# Designing a nanobody against a CheX-like protein

The target is a chemotaxis phosphatase CheX-like domain-containing protein from Rosistilla.

Target sequence: MLTSENQAFQKAVEEILASCLSCDATLKEIGETTPADRIHEIKGIIGISGAICGTAALSITRDFAYKATGALLGETPTELNSDVVDAVGEIVNMIAGRARVLLGNEATNMSLPSVILGQCEIAFGSENHGTCLRFETPWGPVSMELVLKQQSNSPIPNVTPVAILA

Starting nanobody, numbered sequentially along the chain: EVQLVESGGGLVQAGGSLRLFCAASGFTLRKYIMAWLRQAPGKRREWVALIFGKGNTDYADSVKDRFTISRDNAKNTVSLQMNSLKPEDTAIYFCARSKYGRADLWGQGTQVTVSS

Predicted starting complex, target first:
């Protein structure tokens, strides 16, 4: 059973991929990260702070990233370049932003995305366990790794709505 | 010198229409996500409309079906067609180059005033 945060990210992945990439994603598995996830050659990582704190990571193959770049920028690259890095960053940012809206958490902030190139595993501390949402798409597998928690008490009853991000 | 210059603002009666223009110089729009934002007196700057390099668009709920963002890569411009204007649309409108939901380049803005 998904937490409300994980359900929001599932919907966000599905909605963003459909609307922005015309690429339907289907959730196939929920679990922990496994060595089989190393087929994902590229990760877009974004930090979340405020009412909900943690990390969201989008894990995709090189082929997915090239097709996604083409869908966003109008030119499908043939090599791993700065356009691919920018597109992956935009995608993870849009997913996290949509999930924030679905949760109604206006006091939640997002970091700038970071993009990791190459096969890797994200390691969490022994006290933190993540949820991995595994999707199938026409362009290959997509995973969303989430390590999220609610702040048990806001140290500041500061309901500063949304930081102006413009 | 990289810059964005907005134009087309003015005074218009409620229910009217206005078209804003944004000219880019010093860079080519083609690959960039472009946006219109606005700031009403005493309020935070809010995004209004977004257009991707491929031409897909996204709009704030408050302006959906009334505003249309478009781009002309050959003229290196972005425009915002605003129909069915309301007094609540009164604001300074900014053209911006967007990255990760943030503006990394801004114009100076153009004033739109909607009178009742």
């Amino acid at each position: 059973m998904l937490t409300s945060e994980n359900q929001a990210f599932q919907k966000a992945v599905e909605e963003i991929l459909a609307s922005c990439l015309s690429c339907d994603a289907t959730l196939k598995e929920i679990g922990e990260t496994t060595p089989a996830d190393r087929i994902h050659e590229i990760k877009g990582i974004i930090g979340i702070s405020g009412a909900i704190c943690g990390t969201a990571a989008l894990s995709i193959t090189r082929d997915f990233a090239y097709k996604a770049t083409g869908a966003l920028l109008g030119e499908t690259p043939t090599e791993l370049n700065s356009d691919v890095v920018d597109a992956v960053g935009e995608i993870v940012n849009m997913i996290a932003g949509r999930a924030r809206v679905l949760l109604g958490n206006e006091a939640t902030n997002m970091s700038l995305p970071s993009v990791i190139l190459g096969q890797c595993e994200i390691a969490f501390g022994s006290e933190n366990h993540g949820t991995c949402l595994r999707f199938e798409t026409p362009w290959g597998p997509v995973s969303m790794e989430l390590v999220l928690k609610q702040q048990s008490n806001s140290p500041i009853p500061n309901v500063t709505p949304v930081a102006i991000l413009a | 010198e990289v810059q964005l210059v907005e134009s087309g603002g003015g005074l218009v009666q409620a229910g009217g229409s206005l078209r804003l223009f944004c000219a880019a110089s010093g860079f080519t729009l083609r690959k960039y996500i472009m946006a219109w934002l606005r700031q009403a007196p005493g309020k935070r700057r809010e995004w209004v409309a977004l257009i991707f390099g491929k031409g897909n668009t996204d709009y704030a709920d408050s302006v959906k079906d009334r505003f249309t963002i478009s781009r002309d890569n050959a003229k290196n411009t972005v425009s915002l067609q605003m129909n069915s204007l309301k007094p609540e649309d009164t604001a300074i409108y900014f053209c911006a180059r967007s990255k990760y939901g943030r503006a990394d380049l801004w114009g100076q803005g153009t004033q739109v005033t909607v009178s009742s």

All structures and binding outcomes here are computed predictions, not experimental measurements.

## Round 1

Problem: Should we expect R30Y/A103F to bind better or worse than the starting nanobody?

Solution: Worse; predicted binding drops. Aromatic rings replace a charged arginine in CDR1 and a small alanine in CDR3. Neither design can be placed reliably on the target, so contacts cannot explain the loss.

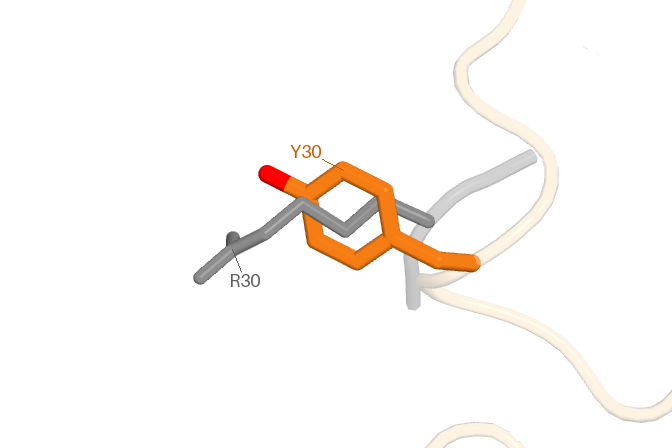
R30Y, with the old binder overlaid on the new pose and no target residue near enough to draw; close-ups show old side chains gray, new ones orange and target residues blue. Here and below, any dashes link polar atoms that lie close in one sampled model; only those that persist from model to model count as bonds in the text.

## Round 2

Problem: True or false: G101P/R102S makes the nanobody a weaker binder.

Solution: False; predicted binding barely shifts. In CDR3, proline restricts the backbone and serine removes a positive charge. Both poses are uncertain, and the starting design remains the parent sequence.

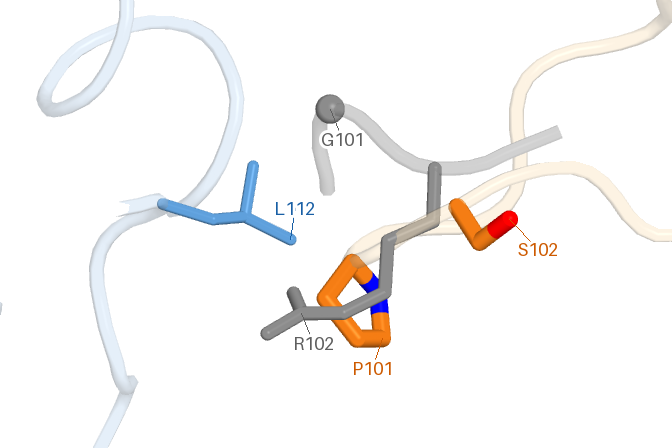
G101P/R102S near target Leu112, with the old binder overlaid on the new pose.

## Round 3

Problem: Does G53S make this binder stickier to the target?

Solution: No, it is modelled as less sticky. This CDR2 position may need glycine's small size or backbone freedom, though we have no dependable pose to check.

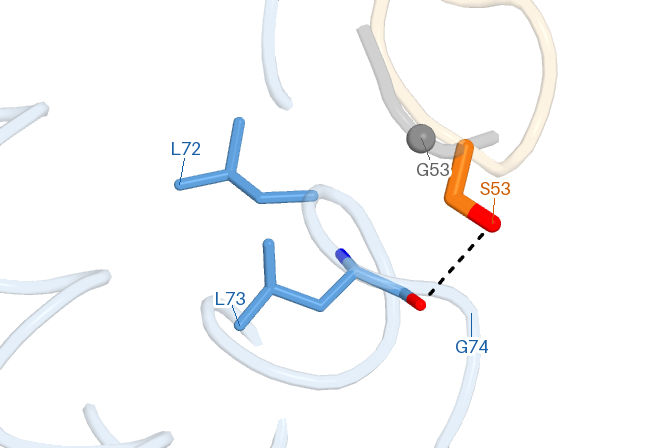
G53S beside target Leu72, Leu73 and Gly74.

## Round 4

Problem: Is binding diminished in the K31F/R102K variant?

Solution: Yes, predicted binding is diminished. CDR1 trades a positive charge for a ring, while CDR3 keeps its charge on a different side chain. With neither complex well defined, the cause stays open.

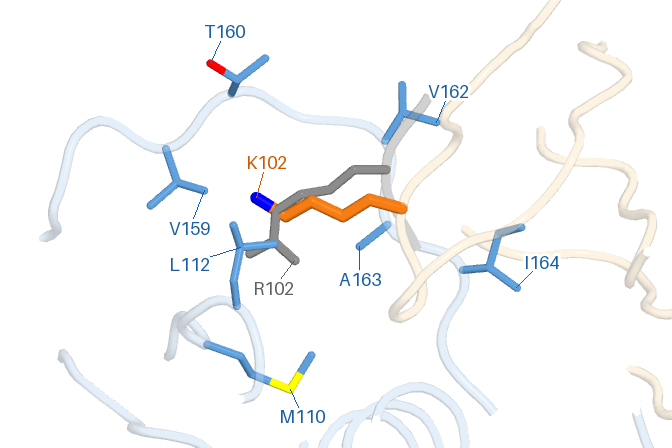
R102K with target residues including Met110 and Leu112.

## Round 5

Problem: With Y32K/I33F in the binder, would the complex be more or less stable?

Solution: More stable, by prediction, and this becomes the parent sequence. A credible pose now emerges, with Phe33 of CDR1 resting against target Leu72, Leu73 and Glu90, all in helices. The binder's Lys32 finds no lasting partner. A broad ring covering two leucines plausibly helps, but we cannot credit either change alone.

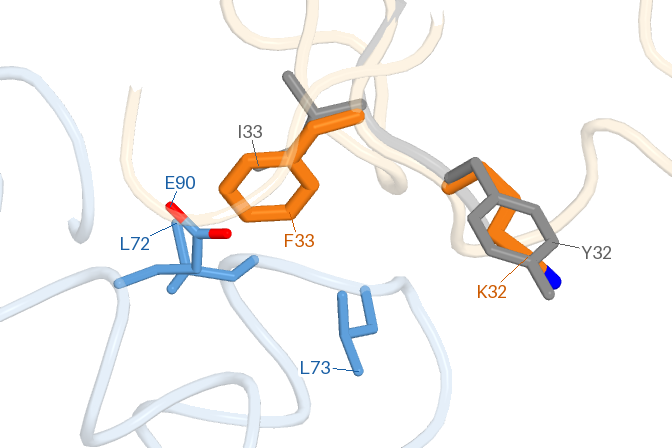
Y32K/I33F with target Leu72, Leu73 and Glu90.

## Round 6

Problem: Will K31D/G53L let the binder engage the target more strongly?

Solution: No, far less strongly in the model. In the parent sequence, Lys31 lies against target Leu73 and forms salt bridges with target Glu75 and Asp83, while binder Gly53 makes a backbone-to-backbone hydrogen bond with target Leu72. The variant has no reliable pose. Aspartate probably repels the two acids, and leucine may crowd the backbone contact.

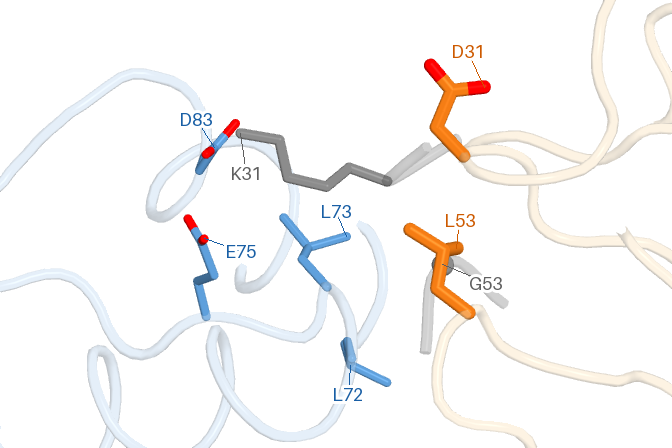
K31D/G53L with target Leu72, Leu73, Glu75 and Asp83.

## Round 7

Problem: Suppose we might order Y100R/R102K. Does it bind better or worse than the parent sequence?

Solution: Worse; computed binding drops. The binder's Tyr100 contacts target Gly89, Glu90, Asn93, Leu112 and Pro113, and its backbone hydrogen-bonds to Glu90 and Asn93. Binder Arg102 bonds to the backbone of target Met110 and touches Leu112. With both replaced, the pose becomes uncertain, perhaps because arginine suits this partly nonpolar patch less than a ring does.

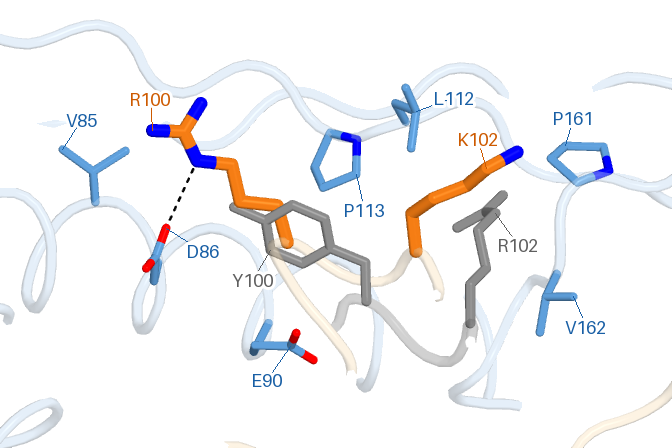
Y100R/R102K with target residues including Asp86, Glu90, Leu112 and Pro113.

## Round 8

Problem: True or false: G53L on its own weakens binding.

Solution: True, predicted binding weakens. The pose that joins binder Gly53 to the backbone of target Leu72 is no longer assured, suggesting that leucine fits poorly here. The loss is smaller than in round 6, so K31D probably adds harm of its own there.

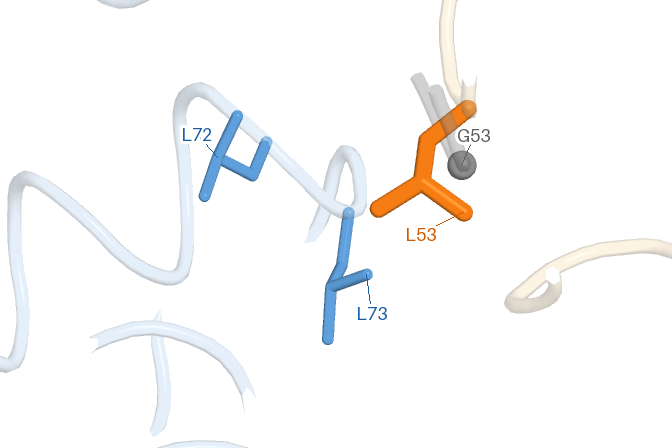
G53L beside target Leu72 and Leu73.

## Round 9

Problem: Does D58A/G101P make the nanobody stickier?

Solution: No, it is predicted to be less sticky. Binder Asp58 has no consistent target contact, and binder Gly101 only grazes target Glu90 and Asn93. The variant cannot be placed with confidence. Proline might distort CDR3, but these sparse contacts do not explain the result.

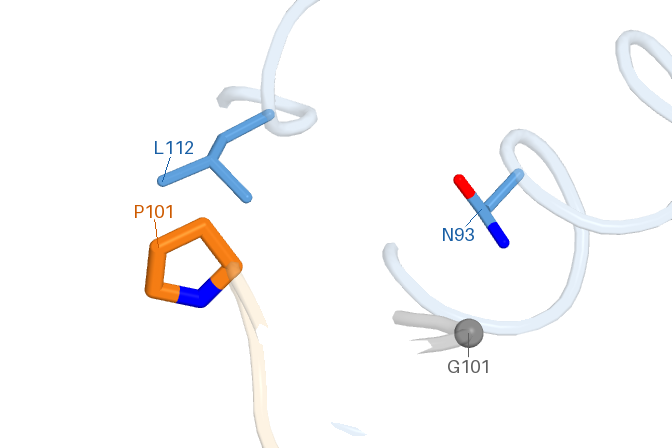
G101P near target Asn93 and Leu112, with the variant overlaid on the earlier design's pose.

## Round 10

Problem: Is binding to the target diminished by K99G?

Solution: Yes, greatly diminished in the prediction. Lys99 in CDR3 forms a salt bridge with target Asp86, whereas the glycine variant has no settled pose. Losing the charge pair is the likely cause, possibly compounded by a floppier loop.

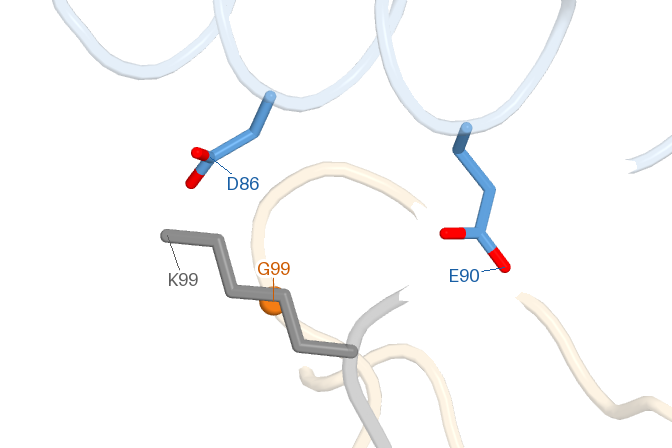
K99G with target Asp86 and Glu90.

## Round 11

Problem: If K54G goes into the binder, is the complex more or less stable?

Solution: Far more stable, as modelled, and we carry K54G forward. Lys54 in CDR2 leans on target Ala71 and Gly74 and shares a backbone hydrogen bond with target Leu72. Glycine gives up the packing but keeps the bond. Fewer contacts can therefore be better: glycine may let the loop turn against the helix end with less strain.

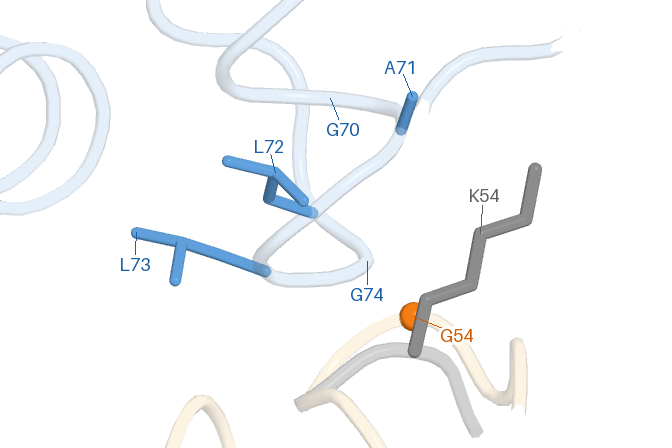
K54G beside the target stretch from Gly70 to Gly74.

## Round 12

Problem: Will S98N/Y100K let the nanobody engage more strongly?

Solution: No, predicted engagement is much weaker. Binder Lys100 holds on to target Glu90 but loses tyrosine's contacts with Gly89, Asn93 and Pro113, and binder Asn98 loses serine's faint touch on Glu90. Elsewhere, binder Lys31 gains a salt bridge to target Glu75, among other new contacts, but binder Lys99 loses its bridge to target Asp86. The gains apparently cannot offset the weakened CDR3 grip.

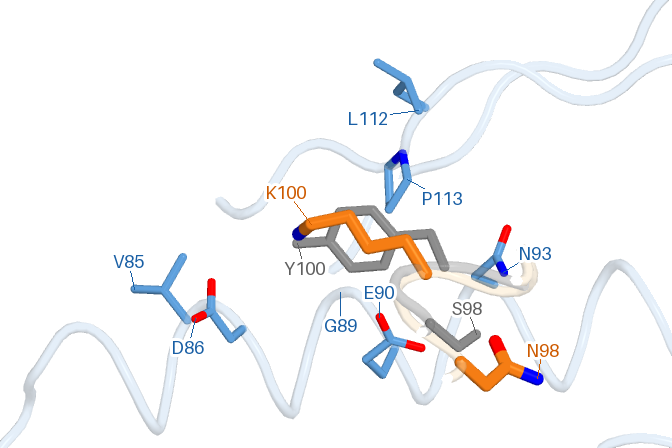
S98N/Y100K with target residues including Asp86, Gly89, Glu90, Asn93 and Pro113.

## Round 13

Problem: Does Y100I bind better or worse than the parent sequence?

Solution: Much worse; predicted binding falls sharply. Binder Tyr100 spans target Gly89, Glu90 and Pro113, while isoleucine leaves no trustworthy pose. This single change suggests that hydrophobicity is not enough, and that the site favors tyrosine's flat shape and reach.

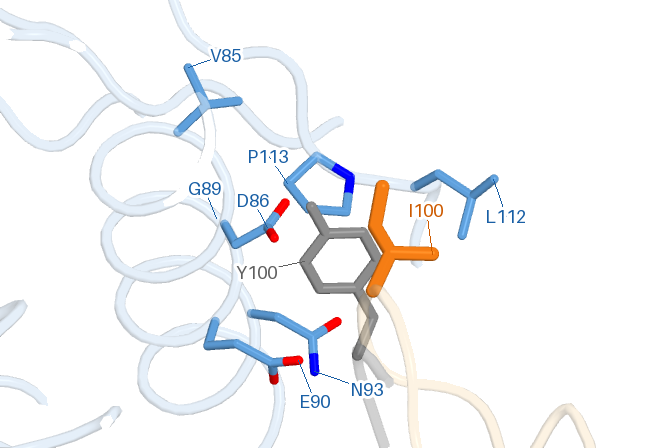
Y100I overlaid on the earlier design's pose, with target residues including Gly89, Glu90 and Pro113.

## Round 14

Problem: True or false: F52W/G53Q makes this a weaker binder.

Solution: True, far weaker by prediction. Binder Phe52 nestles against target Cys20, Leu72 and Met94, and tryptophan loses Met94. Binder Gln53 touches target Leu73 and Gly74, but the backbone bonds from binder positions 53 and 54 to target Leu72 vanish. So do binder Asn56's bond to target Cys20 and binder Phe33's contact with target Leu73. The added bulk seems to dislodge CDR2.

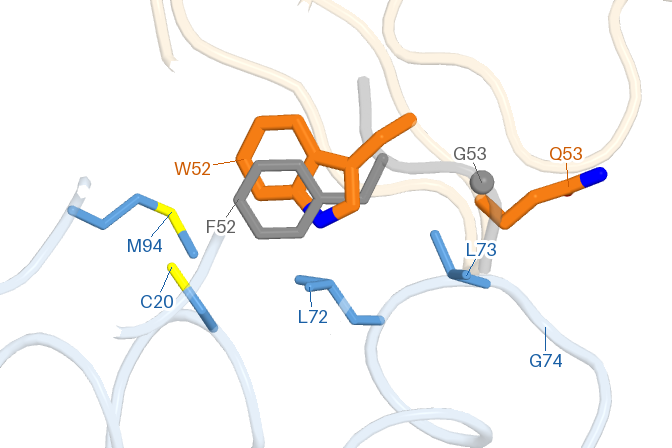
F52W/G53Q with target Cys20, Leu72, Leu73, Gly74 and Met94.

## Round 15

Problem: Does D58L/S98E make the binder stickier?

Solution: Yes, stickier in the model, and this becomes the parent sequence. Leu58 in CDR2 meets target Ser19 and Cys20, where aspartate has no steady contact. Binder Glu98 lacks serine's light contact with target Glu90, and binder Lys31 gains a salt bridge to target Glu75. Leucine plausibly extends the nonpolar patch around Cys20, though neither change is tested alone.

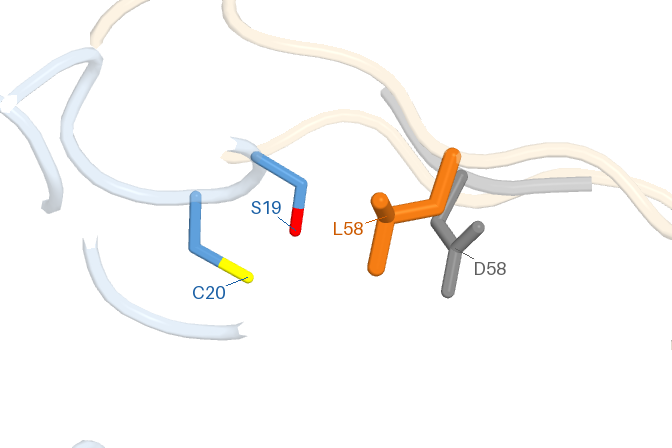
D58L beside target Ser19 and Cys20.

## Round 16

Problem: Is binding diminished in the F33I/G53Y variant?

Solution: Yes, computed binding is diminished. Binder Ile33 touches target Glu90 but misses Leu72 and Leu73. Binder Tyr53 reaches Leu73 but lacks glycine's backbone bond to Leu72, and binder Lys31 loses target Leu73 and Glu75. New contacts, including CDR3 packing against target Leu112, apparently do not compensate.

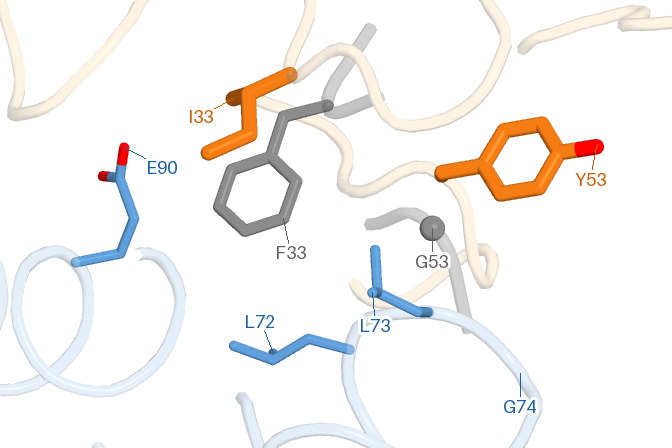
F33I/G53Y with target Leu72, Leu73, Gly74 and Glu90.

## Round 17

Problem: Will G54T/G101L let the binder engage more strongly?

Solution: No, it is expected to engage far less strongly. Yet binder Thr54 keeps the backbone bond to target Leu72 and adds contacts from Ala71 to Gly74. Binder Leu101 reaches target Met94, and binder Arg102 gains hydrogen bonds, while binder Lys31 loses its packing against target Asp83. These contacts do not explain so large a drop; replacing two glycines may strain the loops.

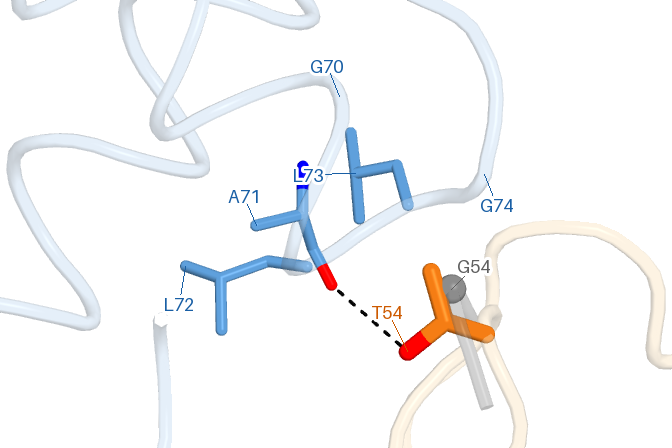
G54T beside the target stretch from Gly70 to Gly74.

## What this target wants

The best design comes from round 15. It carries Y32K/I33F/K54G/D58L/S98E and is predicted to bind far better than the start.

Final sequence: EVQLVESGGGLVQAGGSLRLFCAASGFTLRKKFMAWLRQAPGKRREWVALIFGGGNTLYADSVKDRFTISRDNAKNTVSLQMNSLKPEDTAIYFCAREKYGRADLWGQGTQVTVSS

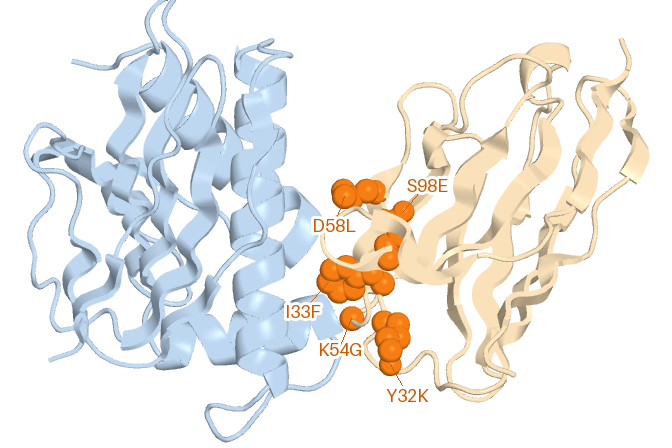
The final complex, with the target pale blue, the binder pale orange and side chains that differ from the start as orange spheres.

The predictions favor nonpolar cover for the target's Cys20, Leu72, Leu73 and Met94, supplied by the binder's Phe33, Phe52 and Leu58. They also favor tyrosine at binder position 100, lying across target Gly89, Glu90, Asn93 and Pro113.

Around this core, positive side chains meet the target's acids: binder Arg30 pairs with Glu75, binder Lys31 with Glu75 and Asp83, and binder Lys99 with Asp86. In CDR2, glycines are preferred at 53 and 54, where the backbone bonds to target Leu72, while binder Asn56 hydrogen-bonds to target Cys20 and Ser22.

The predictions argue against removing the binder's positive charge at 31 or 99, replacing Tyr100, or adding side chains at 53 and 54, even when those side chains bring extra contacts.